Lecture notes: an antibody Fv against a GIY-YIG domain protein

The target is a GIY-YIG domain-containing protein from the Parcubacteria group; the sequence below may be one domain of it. GIY-YIG domains are best known from DNA-cutting enzymes.

Target sequence: MAYLYILKTSKNTYYVGSTNDIEQRLSYHQSGKVKSTKDKLPVTLVFKEYYKTKAEAQLKEYKLKRWKSKRMLEGVIKQGPIVQNP

The binder is an antibody Fv, a heavy and a light variable domain. The prefixes H: and L: mark its residues; target residues are introduced as the target's and carry no prefix. Numbering runs sequentially along each chain.

Starting binder sequence: VH: QVQLQESGPGLVKPSETLSLTCTVSGGSISNYFWSWIRQPPGKGLEWIGYIDYSESTDYNPSLRSRVTISVDTSKNQFSLKLSSVTAADTAVYYCARLYVQPILLYEYFDIWGQGTMVTVSS VL: DIQMTQSPSSLSASVGDRVTITCQASQDIFKPVNWYQQKPGKAPKLLIYDASNLHTGVPSRFSGSGSGTDFTFTISSLQPEDIATYYCQQTFDEYFTFGLGTKVDIK

Folding the sequences together gives this model.
Amino acid sequence: MAYLYILKTSKNTYYVGSTNDIEQRLSYHQSGKVKSTKDKLPVTLVFKEYYKTKAEAQLKEYKLKRWKSKRMLEGVIKQGPIVQNP
Amino acid sequence: QVQLQESGPGLVKPSETLSLTCTVSGGSISNYFWSWIRQPPGKGLEWIGYIDYSESTDYNPSLRSRVTISVDTSKNQFSLKLSSVTAADTAVYYCARLYVQPILLYEYFDIWGQGTMVTVSS
Amino acid sequence: DIQMTQSPSSLSASVGDRVTITCQASQDIFKPVNWYQQKPGKAPKLLIYDASNLHTGVPSRFSGSGSGTDFTFTISSLQPEDIATYYCQQTFDEYFTFGLGTKVDIK
């Protein structure tokens, strides 16, 4: 079982991650132990979602990181459609 | 209806740069992800990379050092440059539209060009 | 990177036969497997996305199933126009790896 999560940074950027322990991982971010977010503290948890398997969580983390779209991330946070073309 | 058409030289010399253009008609390039895929003669398919509507790119790691994909929205076109080609780069090259649904995690190529053969030979 | 082992590499069947093609991923990829049909001299055509979803306009004799490592594509009743090569594709990682294809012929 794993979590996908999204943090909003103090610089209004987003960090996407996955973990099997959300409370511990969030503590690591807030204490400055995560290189990619340490210069953008504080961070706020804005989305989390449970998955049965690590592969499911990693798939979504991987895709969201690849797409590099603030608009897509904000759509996921709202749990609604982002862009659907006819 | 949206249609894609590849264009460019069919013959490229070794060590030179392969350069192709895909023209999109019947729809706007600004709203989608656009991709290149290739198929060596008698072999399977290999994804090369894509460019999205914000001009962000992602490339197959096996080709990343040699690939540049770009877009020209004024011409409704996107292009491929593959540098330092060898005979192993001989293939039919397709452009394709990549459909992306980030909540449901769908990624698939729903519209393809007809393909253009590129031969790398001296 | 993720290997997609597609089998068989070729098959021959009679019109009306049930045809089954498999793809095995080298690791658990959950679900993101697509199936394409490619007729000689033509571009591939999407049939199935995300293991089991039928793309718009695709005949209902085509279906897909599976999750994890094992994925199956089925033609319930083979038709003459189904002569083609079929490819699976994973979209789990940044390789978007295709299987090597299965050539389907009519006896």
């Amino acid at each position: 079982m794993a979590y996908l999560y999204i943090l909003k940074t103090s610089k209004n950027t987003y960090y996407v991650g996955s973990t099997n322990d959300i409370e511990q991982r969030l503590s690591y971010h807030q204490s400055g132990k995560v290189k990619s977010t340490k210069d953008k503290l504080p961070v706020t948890l804005v989305f989390k979602e449970y998955y049965k398997t690590k592969a499911e969580a990693q798939l979504k983390e991987y895709k969201l990181k690849r797409w590099k779209s603030k608009r897509m991330l904000e759509g996921v946070i709202k749990q609604g459609p982002i862009v659907q073309n006819p | 209806q949206v249609q894609l058409q590849e264009s460019g030289p069919g013959l490229v010399k070794p060590s030179e740069t392969l350069s192709l253009t895909c023209t999109v008609s019947g729809g706007s390039i600004s709203n989608y992800f656009w991709s290149w895929i290739r198929q060596p003669p008698g072999k399977g398919l290999e994804w090369i990379g894509y460019i999205d509507y914000s001009e962000s790119t992602d490339y197959n790691p096996s080709l990343r050092s040699r690939v540049t994909i770009s877009v020209d929205t004024s011409k409704n076109q996107f292009s491929l440059k593959l540098s330092s080609v060898t005979a192993a780069d001989t293939a039919v090259y397709y452009c394709a539209r990549l459909y992306v649904q980030p909540i449901l995690l769908y990624e698939y190529f729903d519209i393809w060009g007809q393909g253009t053969m590129v031969t790398v030979s001296s | 990177d993720i290997q997609m082992t597609q089998s068989p590499s070729s098959l021959s069947a009679s019109v009306g036969d049930r045809v089954t093609i498999t793809c095995q991923a080298s690791q658990d990829i959950f679900k993101p497997v697509n199936w394409y049909q490619q007729k000689p001299g033509k571009a591939p055509k999407l049939l199935i996305y995300d293991a089991s979803n039928l793309h718009t306009g695709v005949p209902s004799r085509f279906s897909g199933s599976g999750s994890g490592t094992d994925f199956t594509f089925t033609i319930s009743s083979l038709q003459p126009e189904d002569i083609a090569t079929y490819y699976c594709q994973q979209t789990f990682d940044e390789y978007f790896t295709f299987g090597l294809g299965t050539k389907v012929d009519i006896k």

The site is mostly helical. Its helices present Ala55, Glu56, Leu59, Lys60, Tyr62, Lys63, Leu64, Arg66, Trp67, Arg71, Met72 and Val76, and nearby loops add Lys68, Ser69 and Gln79. Positive charge is plentiful, with greasy and aromatic side chains set among it. A binder therefore has two kinds of chemistry to match.

The structures and the effects reported here are all computed, each effect being judged from the modelled interface; none is measured. Each variant is compared with the parent sequence, meaning the best binder so far.

1. L:Phe96Lys on the binder: predicted binding is about flat vs. the parent sequence. The substitution, in the third light-chain loop (CDR-L3), trades an aromatic ring for a flexible positive charge. Neither version is placed on the target with confidence, so no contact can be read and the result stays unexplained. The parent keeps L:Phe96.

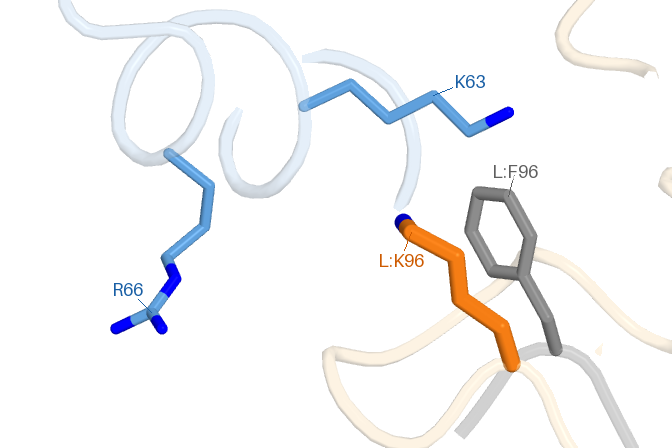
Close-up of L:Phe96Lys, with the old side chain in gray, the new one in orange and the target's Lys63 and Arg66 in blue. Each close-up shows one of several predicted models, with close polar atoms joined by dashes; only those that persist from model to model count as bonds in the text.

2. The L:Phe30Trp substitution is predicted to spare affinity for the target, leaving it about level with the parent sequence. Residue 30 lies in CDR-L1, and the change swaps one aromatic side chain for a larger one. The modelled placement is still too uncertain to show what either ring touches. L:Phe30 stays.

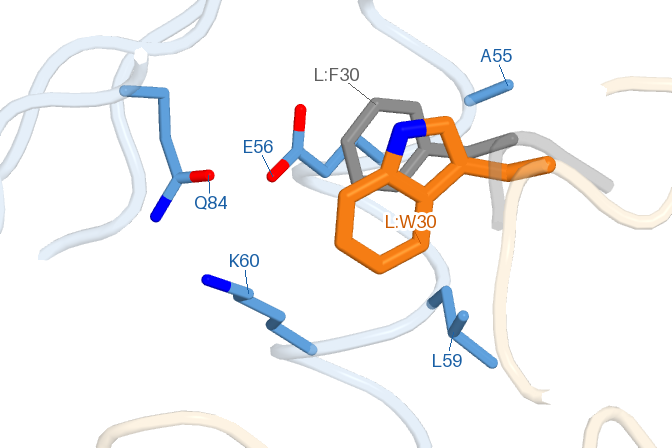
Close-up of L:Phe30Trp with the target's Ala55, Glu56, Leu59, Lys60 and Gln84.

3. Modelling suggests that, upon H:Tyr99Ser, the binder roughly retains its affinity for the target. This position is in CDR-H3, and a large aromatic side chain gives way to a small polar one. Without a dependable placement, the contacts cannot say why so large a cut costs so little. H:Tyr99 remains in the parent.

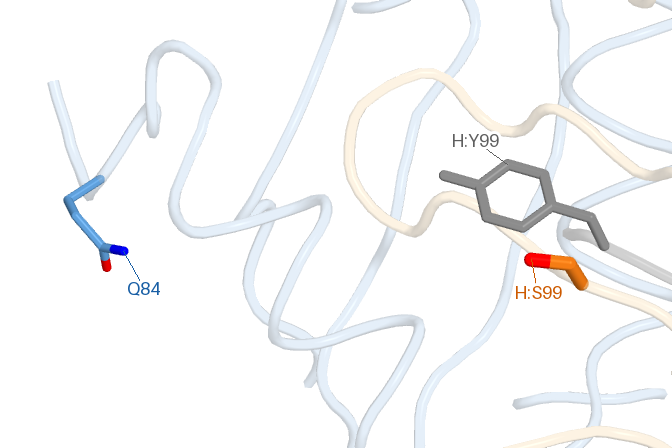
Close-up of H:Tyr99Ser with the target's Gln84.

4. L:Asp28Glu on the binder: predicted binding is about flat vs. the parent sequence. In CDR-L1, the acid becomes longer but keeps its negative charge. That conservation may be why little changes, although no reliable contact is available to confirm it. L:Asp28 is kept.

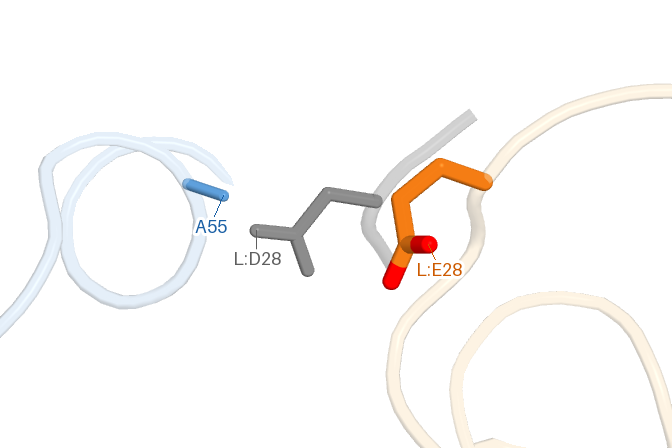
Close-up of L:Asp28Glu with the target's Ala55.

5. The H:Tyr99Glu substitution is predicted to spare affinity, again about level with the parent. The same CDR-H3 position now carries a negative charge instead of an aromatic ring. Serine and glutamate both leave the prediction nearly unmoved, so this position looks tolerant, at least while the binder's placement is unsettled. H:Tyr99 stays.

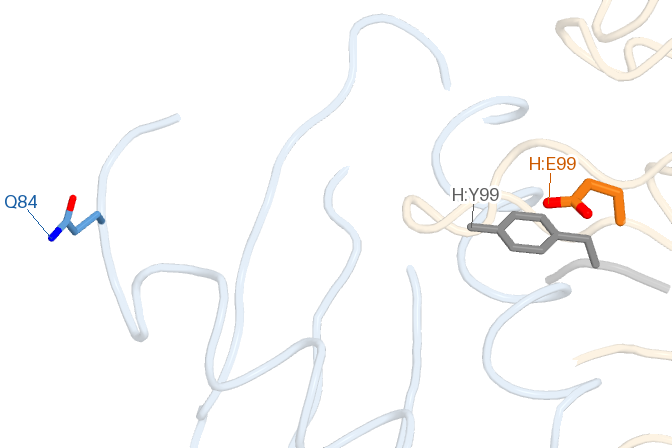
Close-up of H:Tyr99Glu with the target's Gln84.

6. Modelling suggests that, upon H:Phe33Asp, the binder keeps about the same affinity for the target. The substitution replaces a greasy aromatic residue in CDR-H1 with a small acid. Neither model settles on a trustworthy arrangement, so the role of H:Phe33 cannot yet be judged. The parent is unchanged.

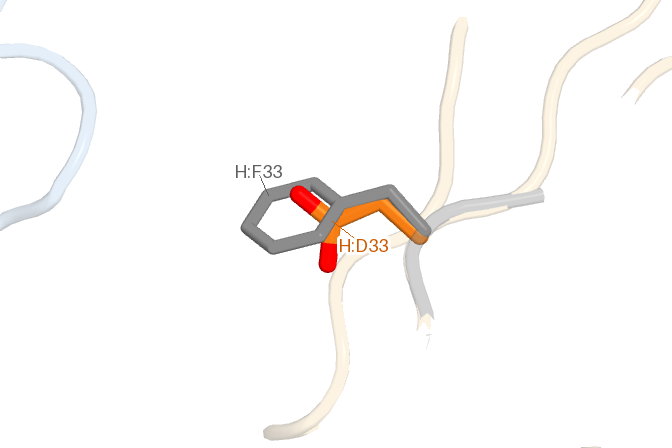
Close-up of H:Phe33Asp, the old binder laid onto the new pose, with no target residue close enough to be drawn.

7. L:Asp28Val on the binder: predicted binding is down vs. the parent sequence. Here the CDR-L1 acid becomes a nonpolar side chain. Set beside the near-neutral glutamate variant, this hints that position 28 prefers a negative charge, but no dependable contact shows how that charge would act. L:Asp28 stays.

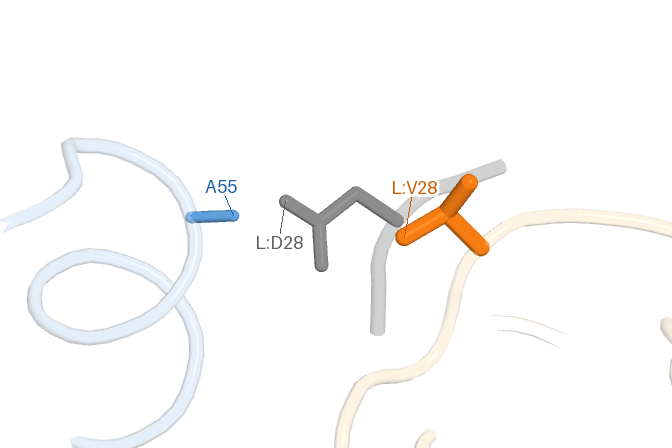
Close-up of L:Asp28Val with the target's Ala55.

8. The L:Asp93Arg substitution is predicted to boost affinity for the target, and it enters the parent sequence. In CDR-L3, a short acid becomes a long, positively charged side chain. The old residue has no readable contact; the new L:Arg93 lies against the target's Tyr62. A plausible reason is reach, since arginine is long enough to cover an aromatic ring. The gain comes despite the many positive charges on the target.

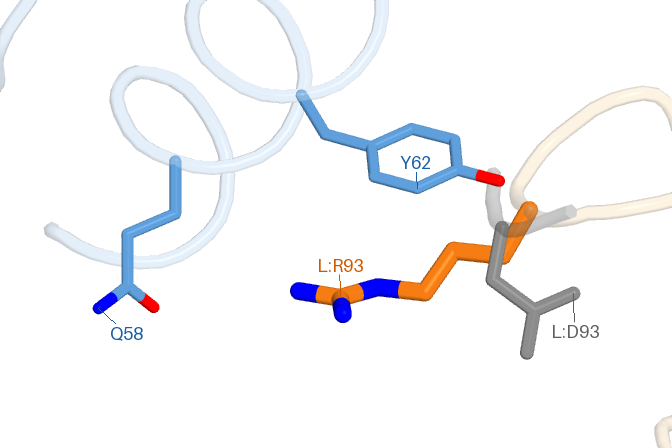
Close-up of L:Asp93Arg with the target's Gln58 and Tyr62.

9. Modelling suggests that, upon L:Thr91Glu, the binder loses affinity for the target. In the parent, the backbone of L:Thr91, in CDR-L3, hydrogen-bonds to the target's Lys63. With glutamate, the confident placement disappears and that contact can no longer be read. Opposite charge alone would seem to favor glutamate near a lysine, so the contacts leave this loss unexplained. L:Thr91 is retained.

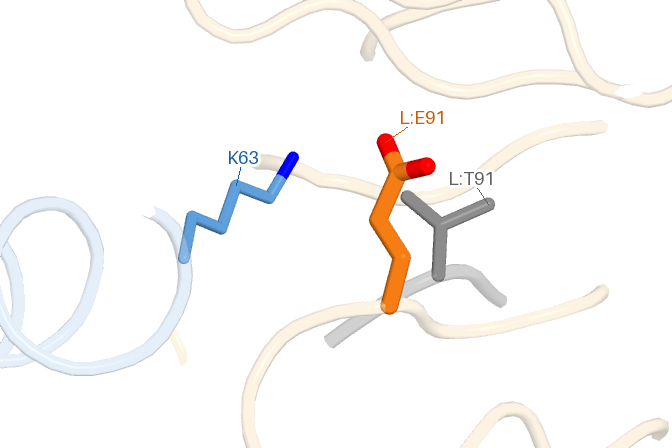
Close-up of L:Thr91Glu with the target's Lys63.

10. H:Glu107Phe on the binder: predicted binding is down vs. the parent sequence. H:Glu107, in CDR-H3, forms a salt bridge with the target's Lys63, hydrogen-bonds to Trp67 and rests against both. The phenylalanine variant has no reliable placement. The likely reason is lost charge: phenylalanine can offer an aromatic surface but cannot pair with a lysine. H:Glu107 stays.

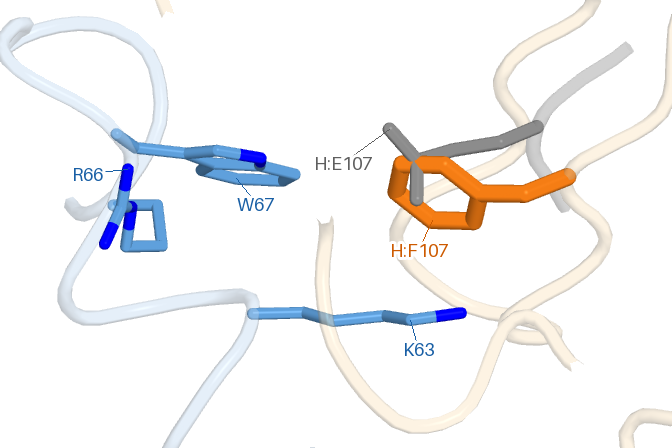
Close-up of H:Glu107Phe with the target's Lys63, Arg66 and Trp67.

11. The H:Val100Phe + H:Ile103Trp + H:Glu107Tyr variant is predicted to compromise affinity for the target. All three substitutions put aromatic residues into CDR-H3. In the parent, H:Val100 sits against the target's Trp67 and Met72; H:Ile103 contacts Val76 and Gln79 while its backbone hydrogen-bonds to Lys60; H:Glu107 pairs with Lys63 and Trp67 as before. None of these contacts can be read with confidence in the variant. Added bulk and the lost acid may both matter, but the combination does not separate them. All three parent residues remain.

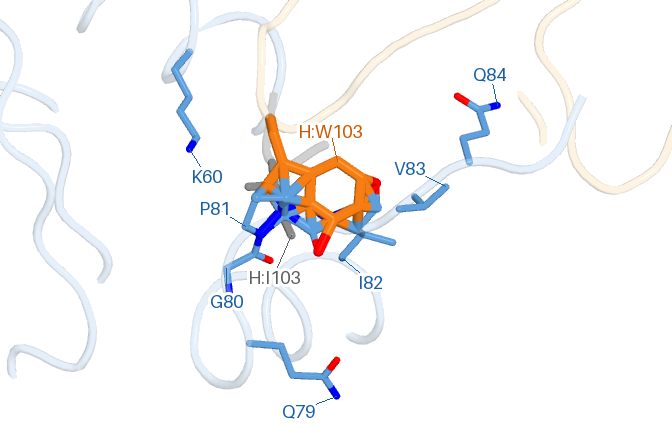
Close-up of H:Ile103Trp with the target's Lys60, Gln79, Gly80, Pro81, Ile82, Val83 and Gln84.

12. Modelling suggests that, upon H:Tyr53Asp, the binder gains a large amount of affinity for the target, and the substitution is carried forward. In CDR-H2, H:Tyr53 hydrogen-bonds to the target's Arg71. H:Asp53 shows no steady contact of its own in this model, while H:Ile103 and H:Leu104 newly touch Ile82. A negative charge near Arg71 may help at longer range, but the direct contacts do not fully account for so large a gain.

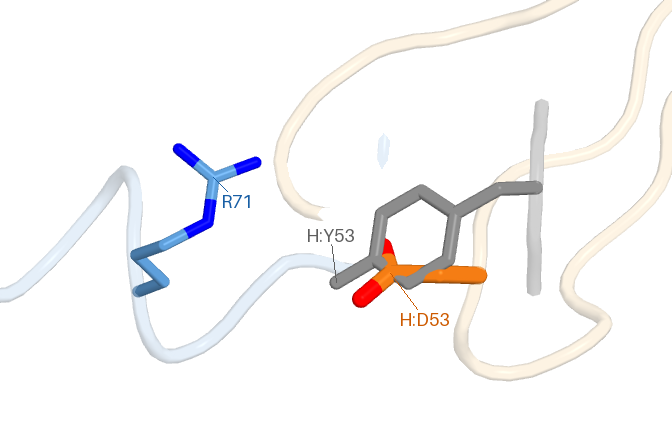
Close-up of H:Tyr53Asp with the target's Arg71.

13. H:Pro102Leu on the binder: predicted binding is far down vs. the parent sequence. H:Pro102, in CDR-H3, nestles against the target's Trp67, Met72 and Val76. Leucine is also nonpolar, yet the variant loses its confident placement. Greasiness alone therefore seems insufficient here; the difference in side-chain shape may matter. H:Pro102 stays.

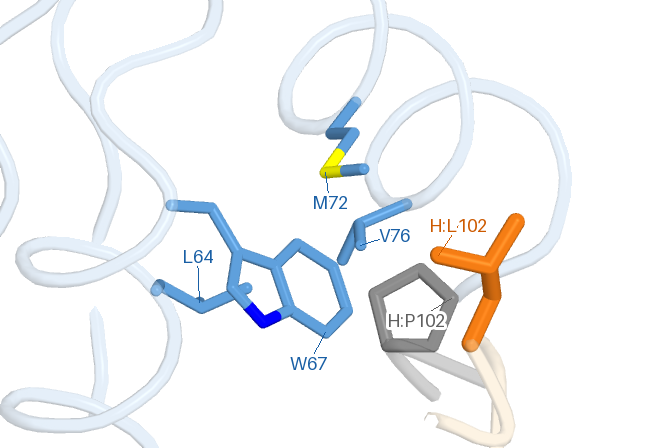
Close-up of H:Pro102Leu with the target's Leu64, Trp67, Met72 and Val76.

14. The H:Asn31Arg + H:Pro102Lys + L:Phe96Tyr variant is predicted to compromise affinity severely. The binder shifts on the target. H:Asn31, in CDR-H1, contacts and hydrogen-bonds to the target's Arg71 in the parent; H:Arg31 has no steady contact. H:Lys102 keeps Met72 but loses Trp67 and Val76, whereas L:Tyr96 gains a hydrogen bond to Arg66, which L:Phe96 only grazes. Elsewhere, H:Tyr50 newly touches Arg66 and Trp67 and H:Glu107 gains packing against Lys63, but H:Phe33 and H:Val100 leave Met72, and the backbone bond from H:Ile103 to Lys60 is lost. Extra positive charge facing a positive site is a reasonable suspect, though the three substitutions cannot be judged separately. None is kept.

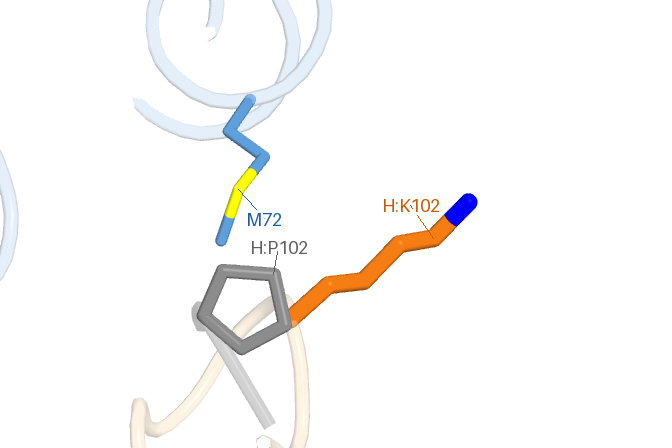
Close-up of H:Pro102Lys, the old binder laid onto the new pose, with the target's Met72.

15. Modelling suggests that, upon L:Pro32Gln, the binder gains affinity for the target, so glutamine joins the parent sequence. L:Pro32, in CDR-L1, makes no steady contact. L:Gln32 rests against the target's Leu59 and hydrogen-bonds to Lys63. L:Phe30 also reaches Ala55, while the backbone of L:Phe92 gives up its hydrogen bond to Lys63. The polar glutamine side chain probably helps by engaging the lysine, which proline's side chain cannot do through a hydrogen bond.

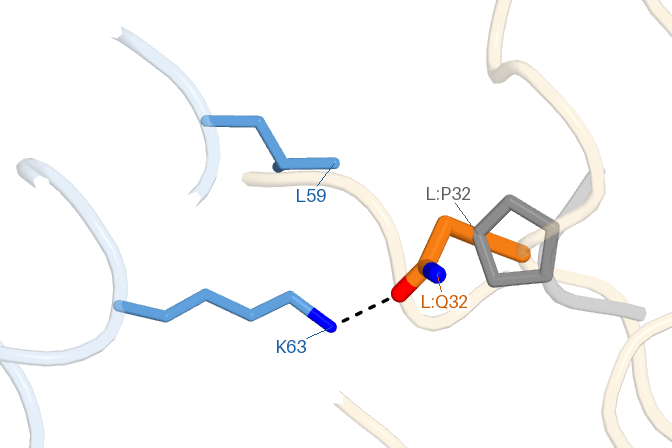
Close-up of L:Pro32Gln with the target's Leu59 and Lys63.

16. H:Glu55Gly on the binder: predicted binding is about flat vs. the parent sequence. This CDR-H2 position has no steady contact with the target before or after the side chain is removed, which fits the small effect. One backbone hydrogen bond, from L:Glu94 to the target's Tyr62, disappears elsewhere without a clear penalty. H:Glu55 stays.

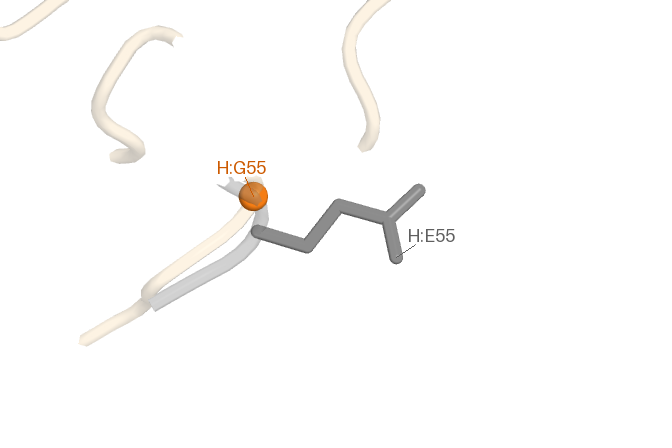
Close-up of H:Glu55Gly, with no target residue close enough to be drawn.

17. The L:Arg93Ser substitution is predicted to compromise affinity for the target. The parent's L:Arg93 covers the target's Tyr62. The shorter L:Ser93 loses that contact, although its backbone gains a hydrogen bond to Arg66. Serine is probably too small to replace the arginine's contact surface, in keeping with the earlier gain over aspartate. L:Arg93 stays.

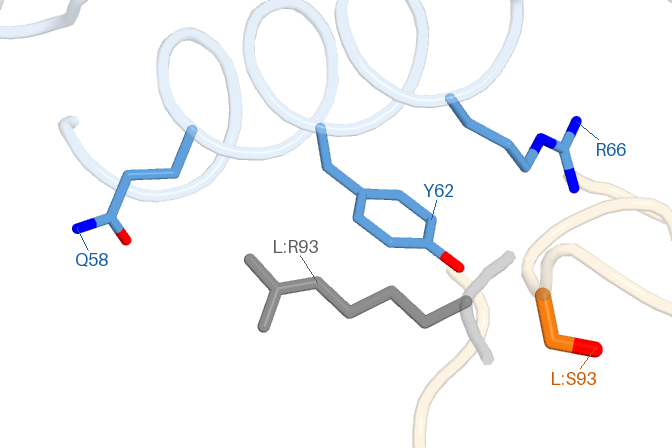
Close-up of L:Arg93Ser with the target's Gln58, Tyr62 and Arg66.

18. Modelling suggests that, upon H:Asp52Gln + L:Phe92Tyr + L:Glu94Leu, the binder gains affinity for the target, and all three substitutions are adopted. H:Gln52, in CDR-H2, only grazes the target's Trp67, Lys68 and Ser69, where H:Asp52 has no steady contact. In CDR-L3, L:Tyr92 keeps the contact with Leu59. L:Leu94 keeps its backbone hydrogen bond to Tyr62 and now lies against Arg66, in place of a backbone bond to it. The backbone of H:Leu105 also gains a hydrogen bond to Lys63. Better surface contact may contribute, but the gain belongs to the set, not to any one member.

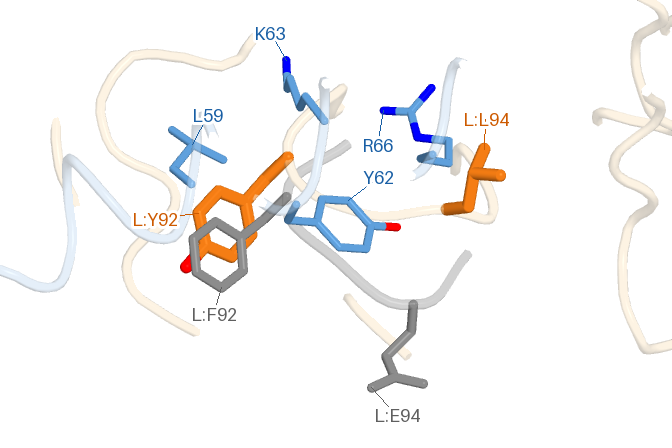
Close-up of L:Phe92Tyr + L:Glu94Leu with the target's Leu59, Tyr62, Lys63 and Arg66.

This last variant is the overall best, predicted to bind far better than the starting sequence. It combines L:Asp93Arg, H:Tyr53Asp, L:Pro32Gln, H:Asp52Gln, L:Phe92Tyr and L:Glu94Leu.

Final binder sequence: VH: QVQLQESGPGLVKPSETLSLTCTVSGGSISNYFWSWIRQPPGKGLEWIGYIQDSESTDYNPSLRSRVTISVDTSKNQFSLKLSSVTAADTAVYYCARLYVQPILLYEYFDIWGQGTMVTVSS VL: DIQMTQSPSSLSASVGDRVTITCQASQDIFKQVNWYQQKPGKAPKLLIYDASNLHTGVPSRFSGSGSGTDFTFTISSLQPEDIATYYCQQTYRLYFTFGLGTKVDIK

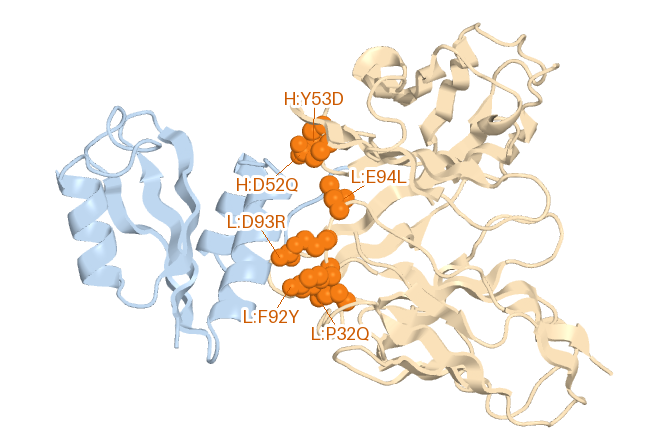
The whole final complex, with the target in pale blue, the binder in pale orange and the side chains that differ from the start as orange spheres.

What this target wants from a binder

The predictions favor acids placed to meet the target's positive charges. In the final model, H:Glu107 pairs with Lys63 and Arg66, H:Asp53 now forms a salt bridge with Arg71, and H:Asp58 forms one with Lys68. Keep the acid at H:107: phenylalanine is predicted to be worse alone, and tyrosine appears only in a losing combination. Aspartate is strongly favored over tyrosine at H:53. H:Asp58 is untested.

Between these charges, the predictions favor compact nonpolar residues in CDR-H3. H:Val100, H:Pro102 and H:Ile103 cover parts of the surface formed by Trp67, Met72, Val76 and Gln79. Keep proline at H:102, since leucine is predicted to be far worse and lysine occurs only in a failed set. Larger aromatics at H:100 and H:103 are doubtful, but were never tested separately.

On the light chain, the predictions favor a long arginine at L:93 against Tyr62, over both aspartate and serine, and a glutamine at L:32 for Leu59 and Lys63. Avoid glutamate at L:91, even though a lysine is nearby. Tyrosine at L:92 and leucine at L:94 suit the final model, with their separate values unknown.

Positive charge is not forbidden, as L:Arg93 shows; it needs the right neighbor. Arginine at H:31 remains suspect but unproven. H:55 tolerates glycine. The early near-neutral results at H:33, H:99, L:30 and L:96 deserve caution, because they come from models without a settled placement. In the final model, H:Phe33 touches Trp67 and Met72, and L:Phe30 touches Ala55, Glu56 and Leu59, so keeping both is the safer choice.